How can a small protein hold on to a surface where charged side chains, polar backbone groups and a few nonpolar patches lie close together? It has to cover the greasy parts without stranding a charge or a hydrogen-bonding group. That is the problem posed by this site on a Uma2 family endonuclease from Cyanophyceae, and the binder is a 68-residue miniprotein that meets it with two helices and a connecting loop.

Target sequence: MTYVLDRELTFEEYLAYDDGTDTRYELVKGRLVPMNPPRGRHGKVTKRLLVKFDQAIEQQGALWSCRWDVGVRTQKKVVRIPDLVIITHEQEDAIDDISAVVETPPLLIVEVVSPGAENQERDYQDKRKEYLAIGVTEYWLVDPGEQKVIVHLLQGNRYQATEYVGSSTIISVAFPALALTAEQVLKG

Starting binder: MSKKEKKKEKEKQRLQFIEIYLKYLIERLQELEEAKKNGEEVDEDVYEIVAENIALYAPLYAALKAKQ

Computed backbone of the complex, before any changes:
């Protein structure tokens, strides 16, 4: 059963929220939304991308970190916790001693889509609009159910979305030398 | 570093991040307005999110700046 308070929380109340469990929560329009632990294929996909991104960061000498446990404040009462973020070392250092929520956009966000129409709407529409608005330059939707990877690249006021399937090599602006196909990502 | 000095350093860091982000958000809003003038389609939800974040961070920036 989802643990949901009967009132909206402020951002500060969210940061301080502790119900004594290991459950992580997103804040969505002031309401706590529990996150299920990533298991099975979602965890395999996330782990493979984490390893590939860490290798790419090191290879190009970037002062970045790939994180899986960092929240992103997208609105006054909205905090998302993406499956992966790429943030700068400066952004990471700023949250070392506080709750791990950045208030400035990551360079890259990955969401692995869970089954269900509500999850697809959230990741394809709601989160995409939020990430676009705050200026996340690269947004990956990894959809195992549809067997595709969609990379959104910030181009002016829009995301330019490119769909990758099968043996198509994914083009990343953050990682121009990344040699990774859609099927490699989806296989995990 | 004393407890007072650490708090002051964290406030300075927060001010720097907010300043950079607020400048970006203002530029973003200007780009969205320009797109509307050029007849380009602009998602009103995106516009509202940008405007709301400016409204959130502008007063915070001013308050933090005054403490410098």
């Amino acid at each position: 059963m989802t643990y949901v308070l009967d009132r909206e929380l402020t951002f500060e109340e969210y940061l301080a929220y502790d119900d004594g469990t290991d459950t992580r929560y997103e804040l969505v329009k002031g309401r706590l939304v529990p996150m299920n632990p990533p298991r099975g294929r979602h965890g395999k996909v996330t782990k493979r991308l984490l390893v590939k991104f860490d290798q790419a960061i090191e290879q190009q000498g970037a002062l970045w970190s790939c994180r899986w446990d960092v929240g992103v404040r997208t609105q006054k009462k909205v905090v998302r916790i993406p499956d992966l973020v790429i943030i700068t070392h400066e952004q990471e250092d700023a949250i070392d001693d506080i709750s791990a929520v950045v208030e400035t956009p990551p360079l890259l966000i990955v969401e692995v889509v869970s089954p269900g129409a509500e999850n697809q709407e959230r990741d394809y529409q709601d989160k995409r609009k939020e990430y676009l608005a705050i200026g996340v330059t690269e947004y990956w939707l990894v959809d195992p159910g549809e067997q595709k990877v969609i990379v959104h690249l910030l181009q002016g006021n829009r995301y330019q979305a490119t769909e990758y399937v099968g043996s198509s090599t994914i083009i990343s602006v953050a990682f121009p030398a990344l040699a990774l196909t859609a099927e490699q990502v989806l296989k995990g | 570093m004393s407890k007072k000095e650490k708090k002051k350093e964290k406030e300075k860091q927060r001010l720097q991040f907010i300043e950079i982000y607020l400048k970006y958000l203002i530029e973003r809003l200007q780009e969205l307005e320009e797109a509307k003038k050029n007849g380009e389609e602009v998602d009103e939800d995106v516009y509202e999110i940008v405007a709301e974040n400016i409204a959130l961070y502008a007063p915070l920036y001013a308050a933090l700046k005054a403490k410098q």

All structures here are predictions, and every verdict on binding is computed from them, not measured. Each design is compared with the parent, the best sequence up to that point.

What happens with I to V at position 49, in the binder's second helix?

Result: The modelled interaction gets weaker, and the parent stays. I49 rests against the target's Q75, E130 and A133. Valine, one carbon shorter, keeps Q75 and A133 but no longer reaches E130, which suggests that it underfills the space.

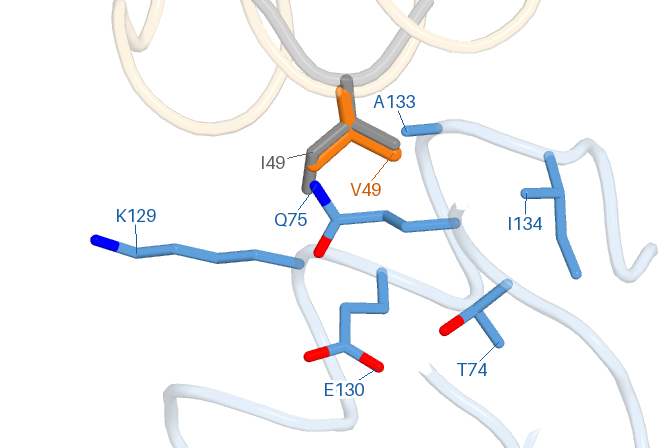
I to V at position 49 near the target's Q75, E130 and A133, with the old side chain gray, the new one orange and target residues blue. In every panel, a dashed line is a polar contact in that particular model; the text follows the consensus of the predictions, so the two can differ.

How does F to L at position 17, in the first helix, fare?

Result: This design comes out ahead in the prediction and becomes the parent. F17 lies against the target's E90, Q91 and A94, while leucine touches only E90 and Q91. Elsewhere, the binder's Y57 settles against the target's E103. A smaller, more flexible side chain may let the helices seat better, though the contacts do not establish this.

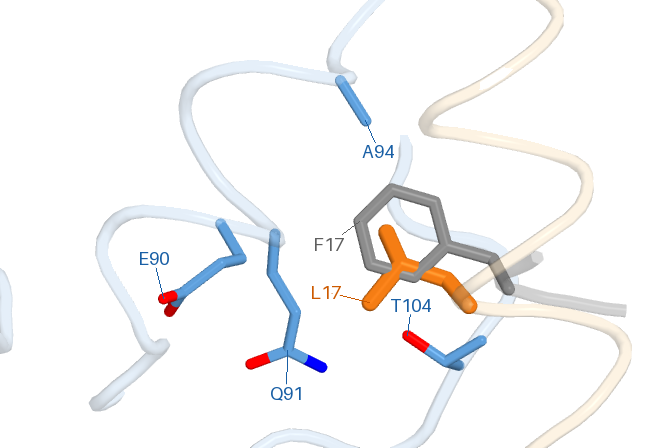
F to L at position 17, with the target's E90, Q91 and A94.

What about I to F at position 49?

Result: It is a predicted loss, so isoleucine stays. The ring keeps the old contacts and adds the target's K129, but the binder's E52 loses its hydrogen bond to the target's Q75. Since valine also falls behind, this spot seems to select for size and shape.

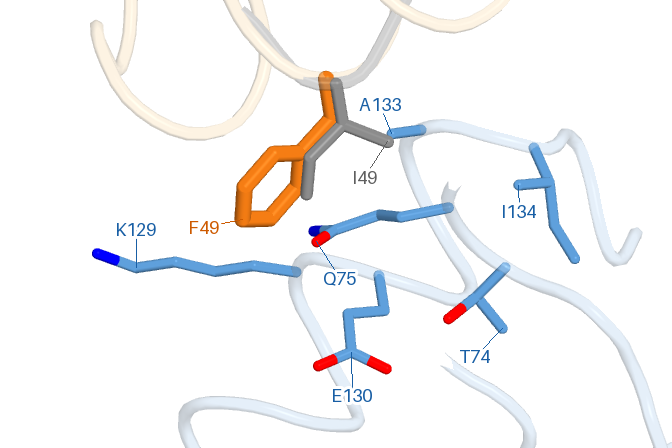
I to F at position 49, with the target's Q75, K129, E130 and A133.

What comes of pairing Y to D at position 24, in the first helix, with L to F at position 56, in the second?

Result: The binder is more likely to bind, by the model, and both mutations enter the parent. Y24 lies on the target's I134 and G135, whereas aspartate makes no lasting contact. F56 keeps leucine's contact with the target's K76 and adds R73, a reasonable match because aromatic rings sit well against positively charged side chains.

The binder's R28 also shifts, leaving the target's L132, G156 and N157 to rest on A133 and hydrogen-bond to its backbone. Neither mutation is tested alone, so the credit cannot be divided.

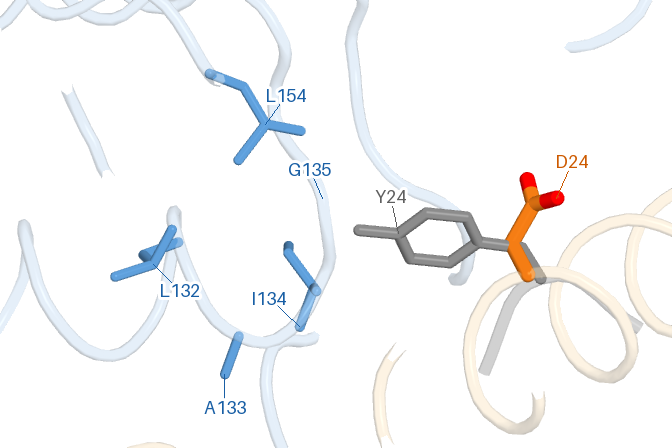
Y to D at position 24, with the target's A133, I134 and G135.

How does the parent respond to K to R at position 10 together with E to L at position 31, both in the first helix?

Result: The prediction hardly moves, and neither is kept. K10 hydrogen-bonds to the backbone of the target's D93 and touches A94, while arginine lies against I98 instead. L31 rests on the target's G156 and N157, which glutamate only grazes. The binder's Y57 moves its hydrogen bond to the backbone of the target's E103.

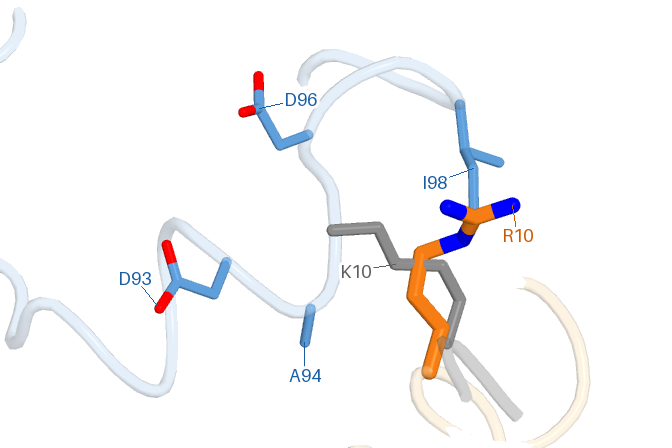
K to R at position 10, with the target's D93, A94 and I98.

What follows from F to K at position 56 with Y to H at position 57, in the second helix?

Result: The modelled interaction gets much weaker, and the pair is discarded. K56 forms a salt bridge with the target's E103, but loses the contact with K76 and brings its positive charge close to R73. H57 bonds to the backbone of E103 in place of tyrosine's hydrogen bond to that residue, and the binder's V46 loses touch with the target's L132.

Charge repulsion and the loss of the larger rings are plausible causes, although the two mutations cannot be separated. A new salt bridge clearly does not guarantee a predicted gain.

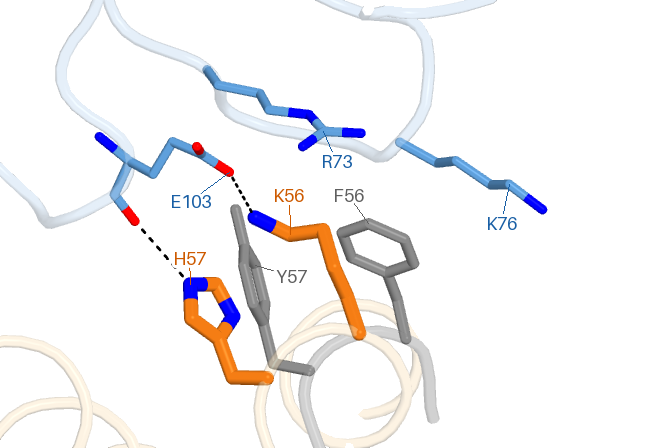
F to K at position 56 and Y to H at position 57, with the target's R73, K76 and E103.

What does R to M at position 28, in the first helix, do?

Result: Predicted binding is about the same, so arginine remains. Methionine cannot donate arginine's hydrogen bond to the backbone of the target's A133, and it lies against N157 instead. The binder's E31 gains a hydrogen bond to the N157 backbone, which may make up the difference.

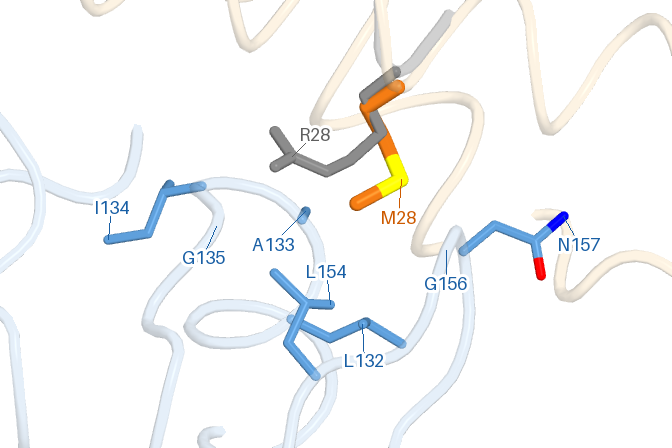
R to M at position 28, with the target's A133 and N157.

And Y to F at position 21, also in the first helix?

Result: The design draws level with the parent in the prediction and is not adopted. Both rings cover the target's T104, P105 and I134, so the hydroxyl appears dispensable. The binder's Y57 loses its hydrogen bond to the target's E103 with no evident cost.

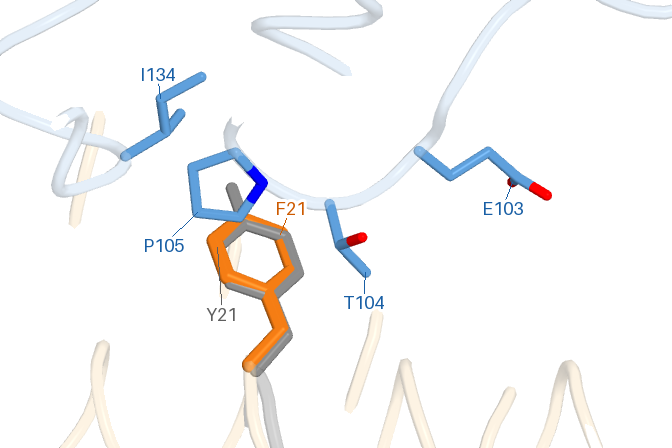
Y to F at position 21, with the target's T104, P105 and I134.

Where does A to I at position 55, in the second helix, leave the binder?

Result: The model sees no real change, and alanine stays. Neither side chain keeps contact with the target, so the added nonpolar bulk has nothing there to cover.

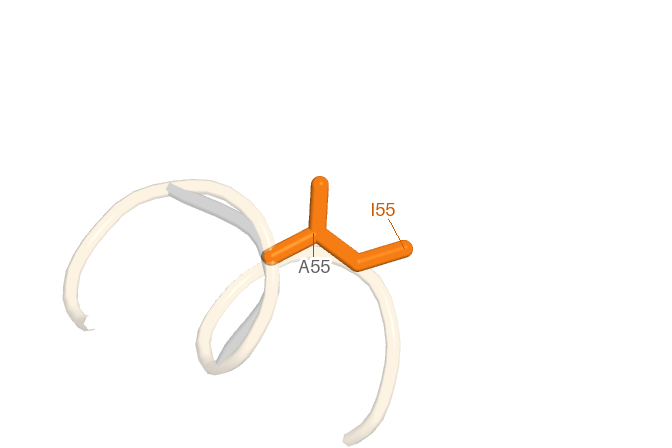
A to I at position 55, with no target residue close enough to be drawn.

What is the effect of L to Q at position 25, in the first helix?

Result: The modelled interaction holds steady, and the parent is retained. Leucine only brushes the target's A133, while glutamine hydrogen-bonds to its backbone. The new bond may merely repay the cost of taking a polar group out of water.

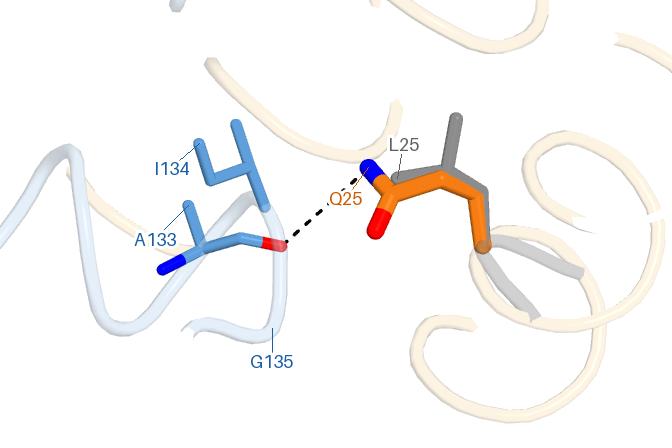
L to Q at position 25, with the target's A133, I134 and G135.

How does K to R at position 10 do on its own?

Result: There is neither a predicted gain nor a loss, and lysine stays. Arginine again exchanges the target's D93 and A94 for I98, and the binder's Y57 again switches to the E103 backbone. The two arrangements appear to be of similar worth.

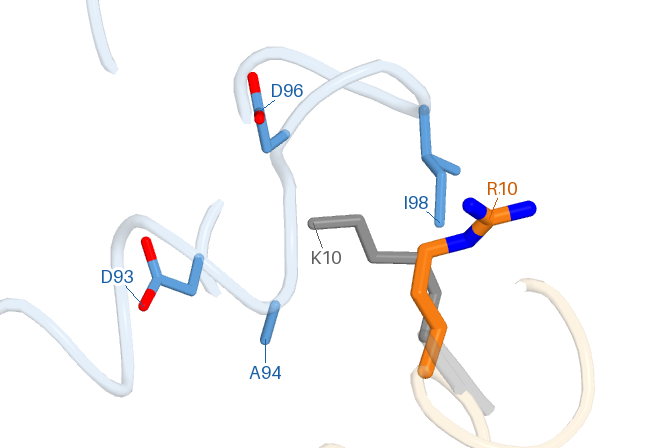
K to R at position 10, with the target's D93, A94 and I98.

And E to L at position 31 alone?

Result: The binder is about as likely to bind as its parent, by the model, so glutamate remains. Leucine makes fuller contact with the target's G156 and N157, but a glycine and a polar asparagine probably offer little nonpolar surface to bury.

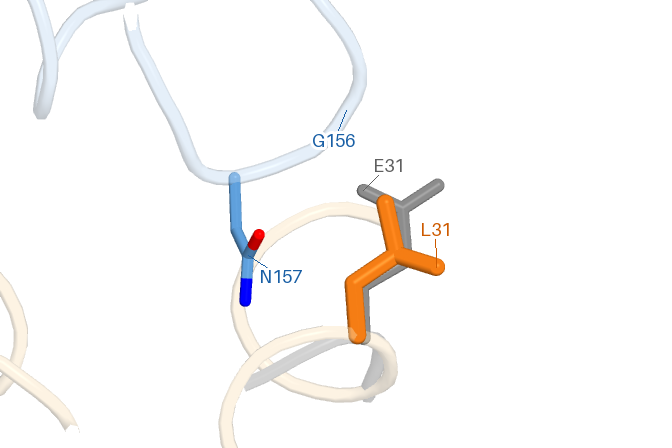
E to L at position 31, with the target's G156 and N157.

What if K to R at position 10 is joined by E to D at position 52, in the second helix?

Result: The prediction is essentially unchanged, and neither is carried forward. R10 lies on the target's I98 as before. E52 only skims the target's Q75 in this parent, so the shorter aspartate gives up little by losing touch. The bond from the binder's Y57 to the target's E103 also disappears.

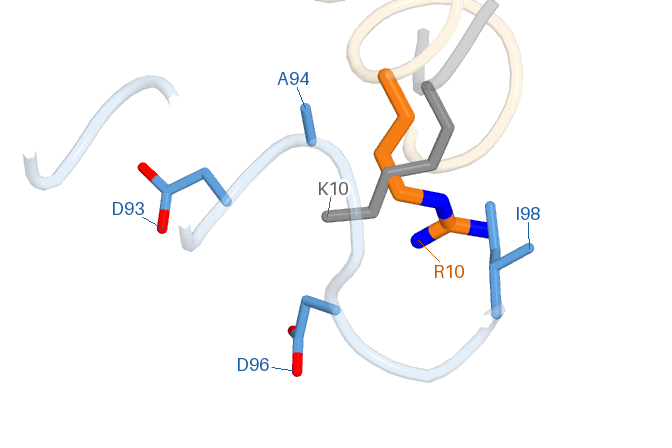
K to R at position 10, with the target's D93, A94 and I98.

How do Y to F at position 21 and E to L at position 31 behave together?

Result: The pair ties with the parent in the prediction, as each does alone, and is set aside. F21 covers the same patch as tyrosine, and L31 rests on the target's G156 and N157 with a backbone hydrogen bond to N157. The binder's R28 and E52 gain hydrogen bonds to the target's G156 and Q75, respectively, while Y57 loses its bond to E103.

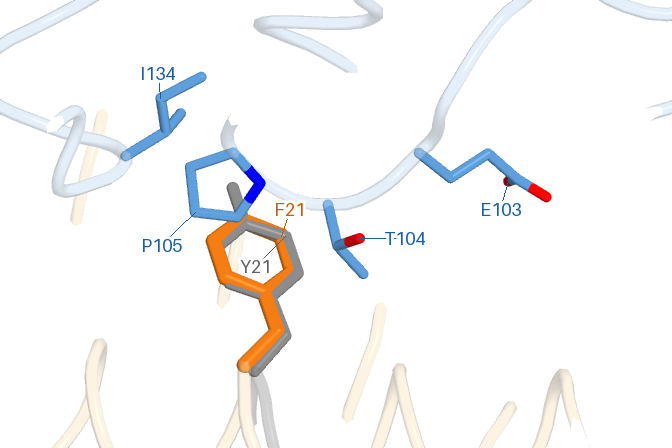
Y to F at position 21, with the target's T104, P105 and I134.

What about Y to R at position 21 with L to I at position 25?

Result: This design comes out behind in the prediction, leaving the parent in place. R21 hydrogen-bonds to the backbone of the target's R73, T74 and E103 and still touches I134, but uncovers T104 and P105. I25 loses leucine's faint contact with A133, and the binder's K10, L17 and R28 give up contacts too. Because phenylalanine is tolerated at 21 and glutamine at 25, the missing ring is the likelier cause, although isoleucine's poorer fit to a helix could contribute.

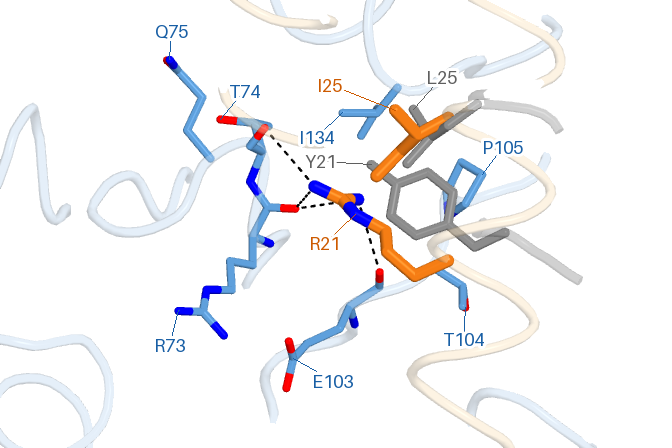
Y to R at position 21 and L to I at position 25, with the target's R73, T74, E103, T104, P105 and I134.

The best design overall carries F to L at position 17, Y to D at position 24 and L to F at position 56. It comes out ahead of the starting binder in the prediction, and its interface is modelled with confidence.

Final binder: MSKKEKKKEKEKQRLQLIEIYLKDLIERLQELEEAKKNGEEVDEDVYEIVAENIAFYAPLYAALKAKQ

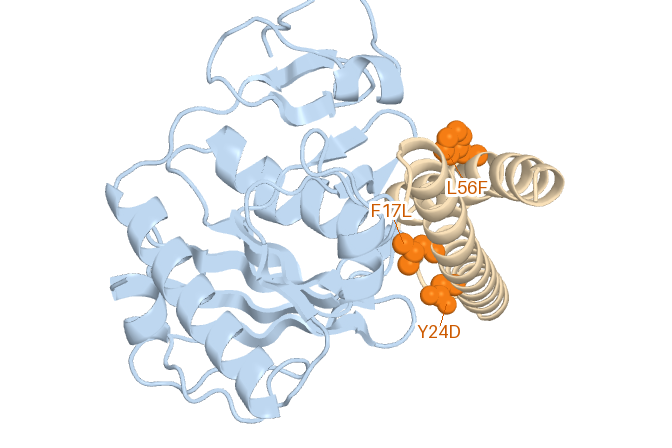
The whole final complex, with the target pale blue, the binder pale orange and the side chains that differ from the start shown as orange spheres.

So what does this target want from a binder? The predictions favor nonpolar side chains of well-matched size: isoleucine at 49 against the target's Q75, E130 and A133, leucine at 17 against E90 and Q91, and an aromatic ring at 21 over T104, P105 and I134. They also favor phenylalanine at 56 beside the target's R73 and K76, at least when paired with aspartate at 24.

Other modelled contacts surround these, though no mutation tests them. The binder's V46 and V50 cover the target's A133, and N53 bonds to the T74 backbone. Salt bridges join the binder's D43 and D45 to K129, R14 to E103, and E40 to R158. Binder positions 10, 25, 28, 31, 52 and 55 each accept a substitution with little predicted effect.

The changes to avoid, by the model, are valine or phenylalanine at 49, arginine at 21 with isoleucine at 25, and above all lysine at 56 with histidine at 57. On this surface, the predictions favor a good fit over simply adding hydrogen bonds or salt bridges.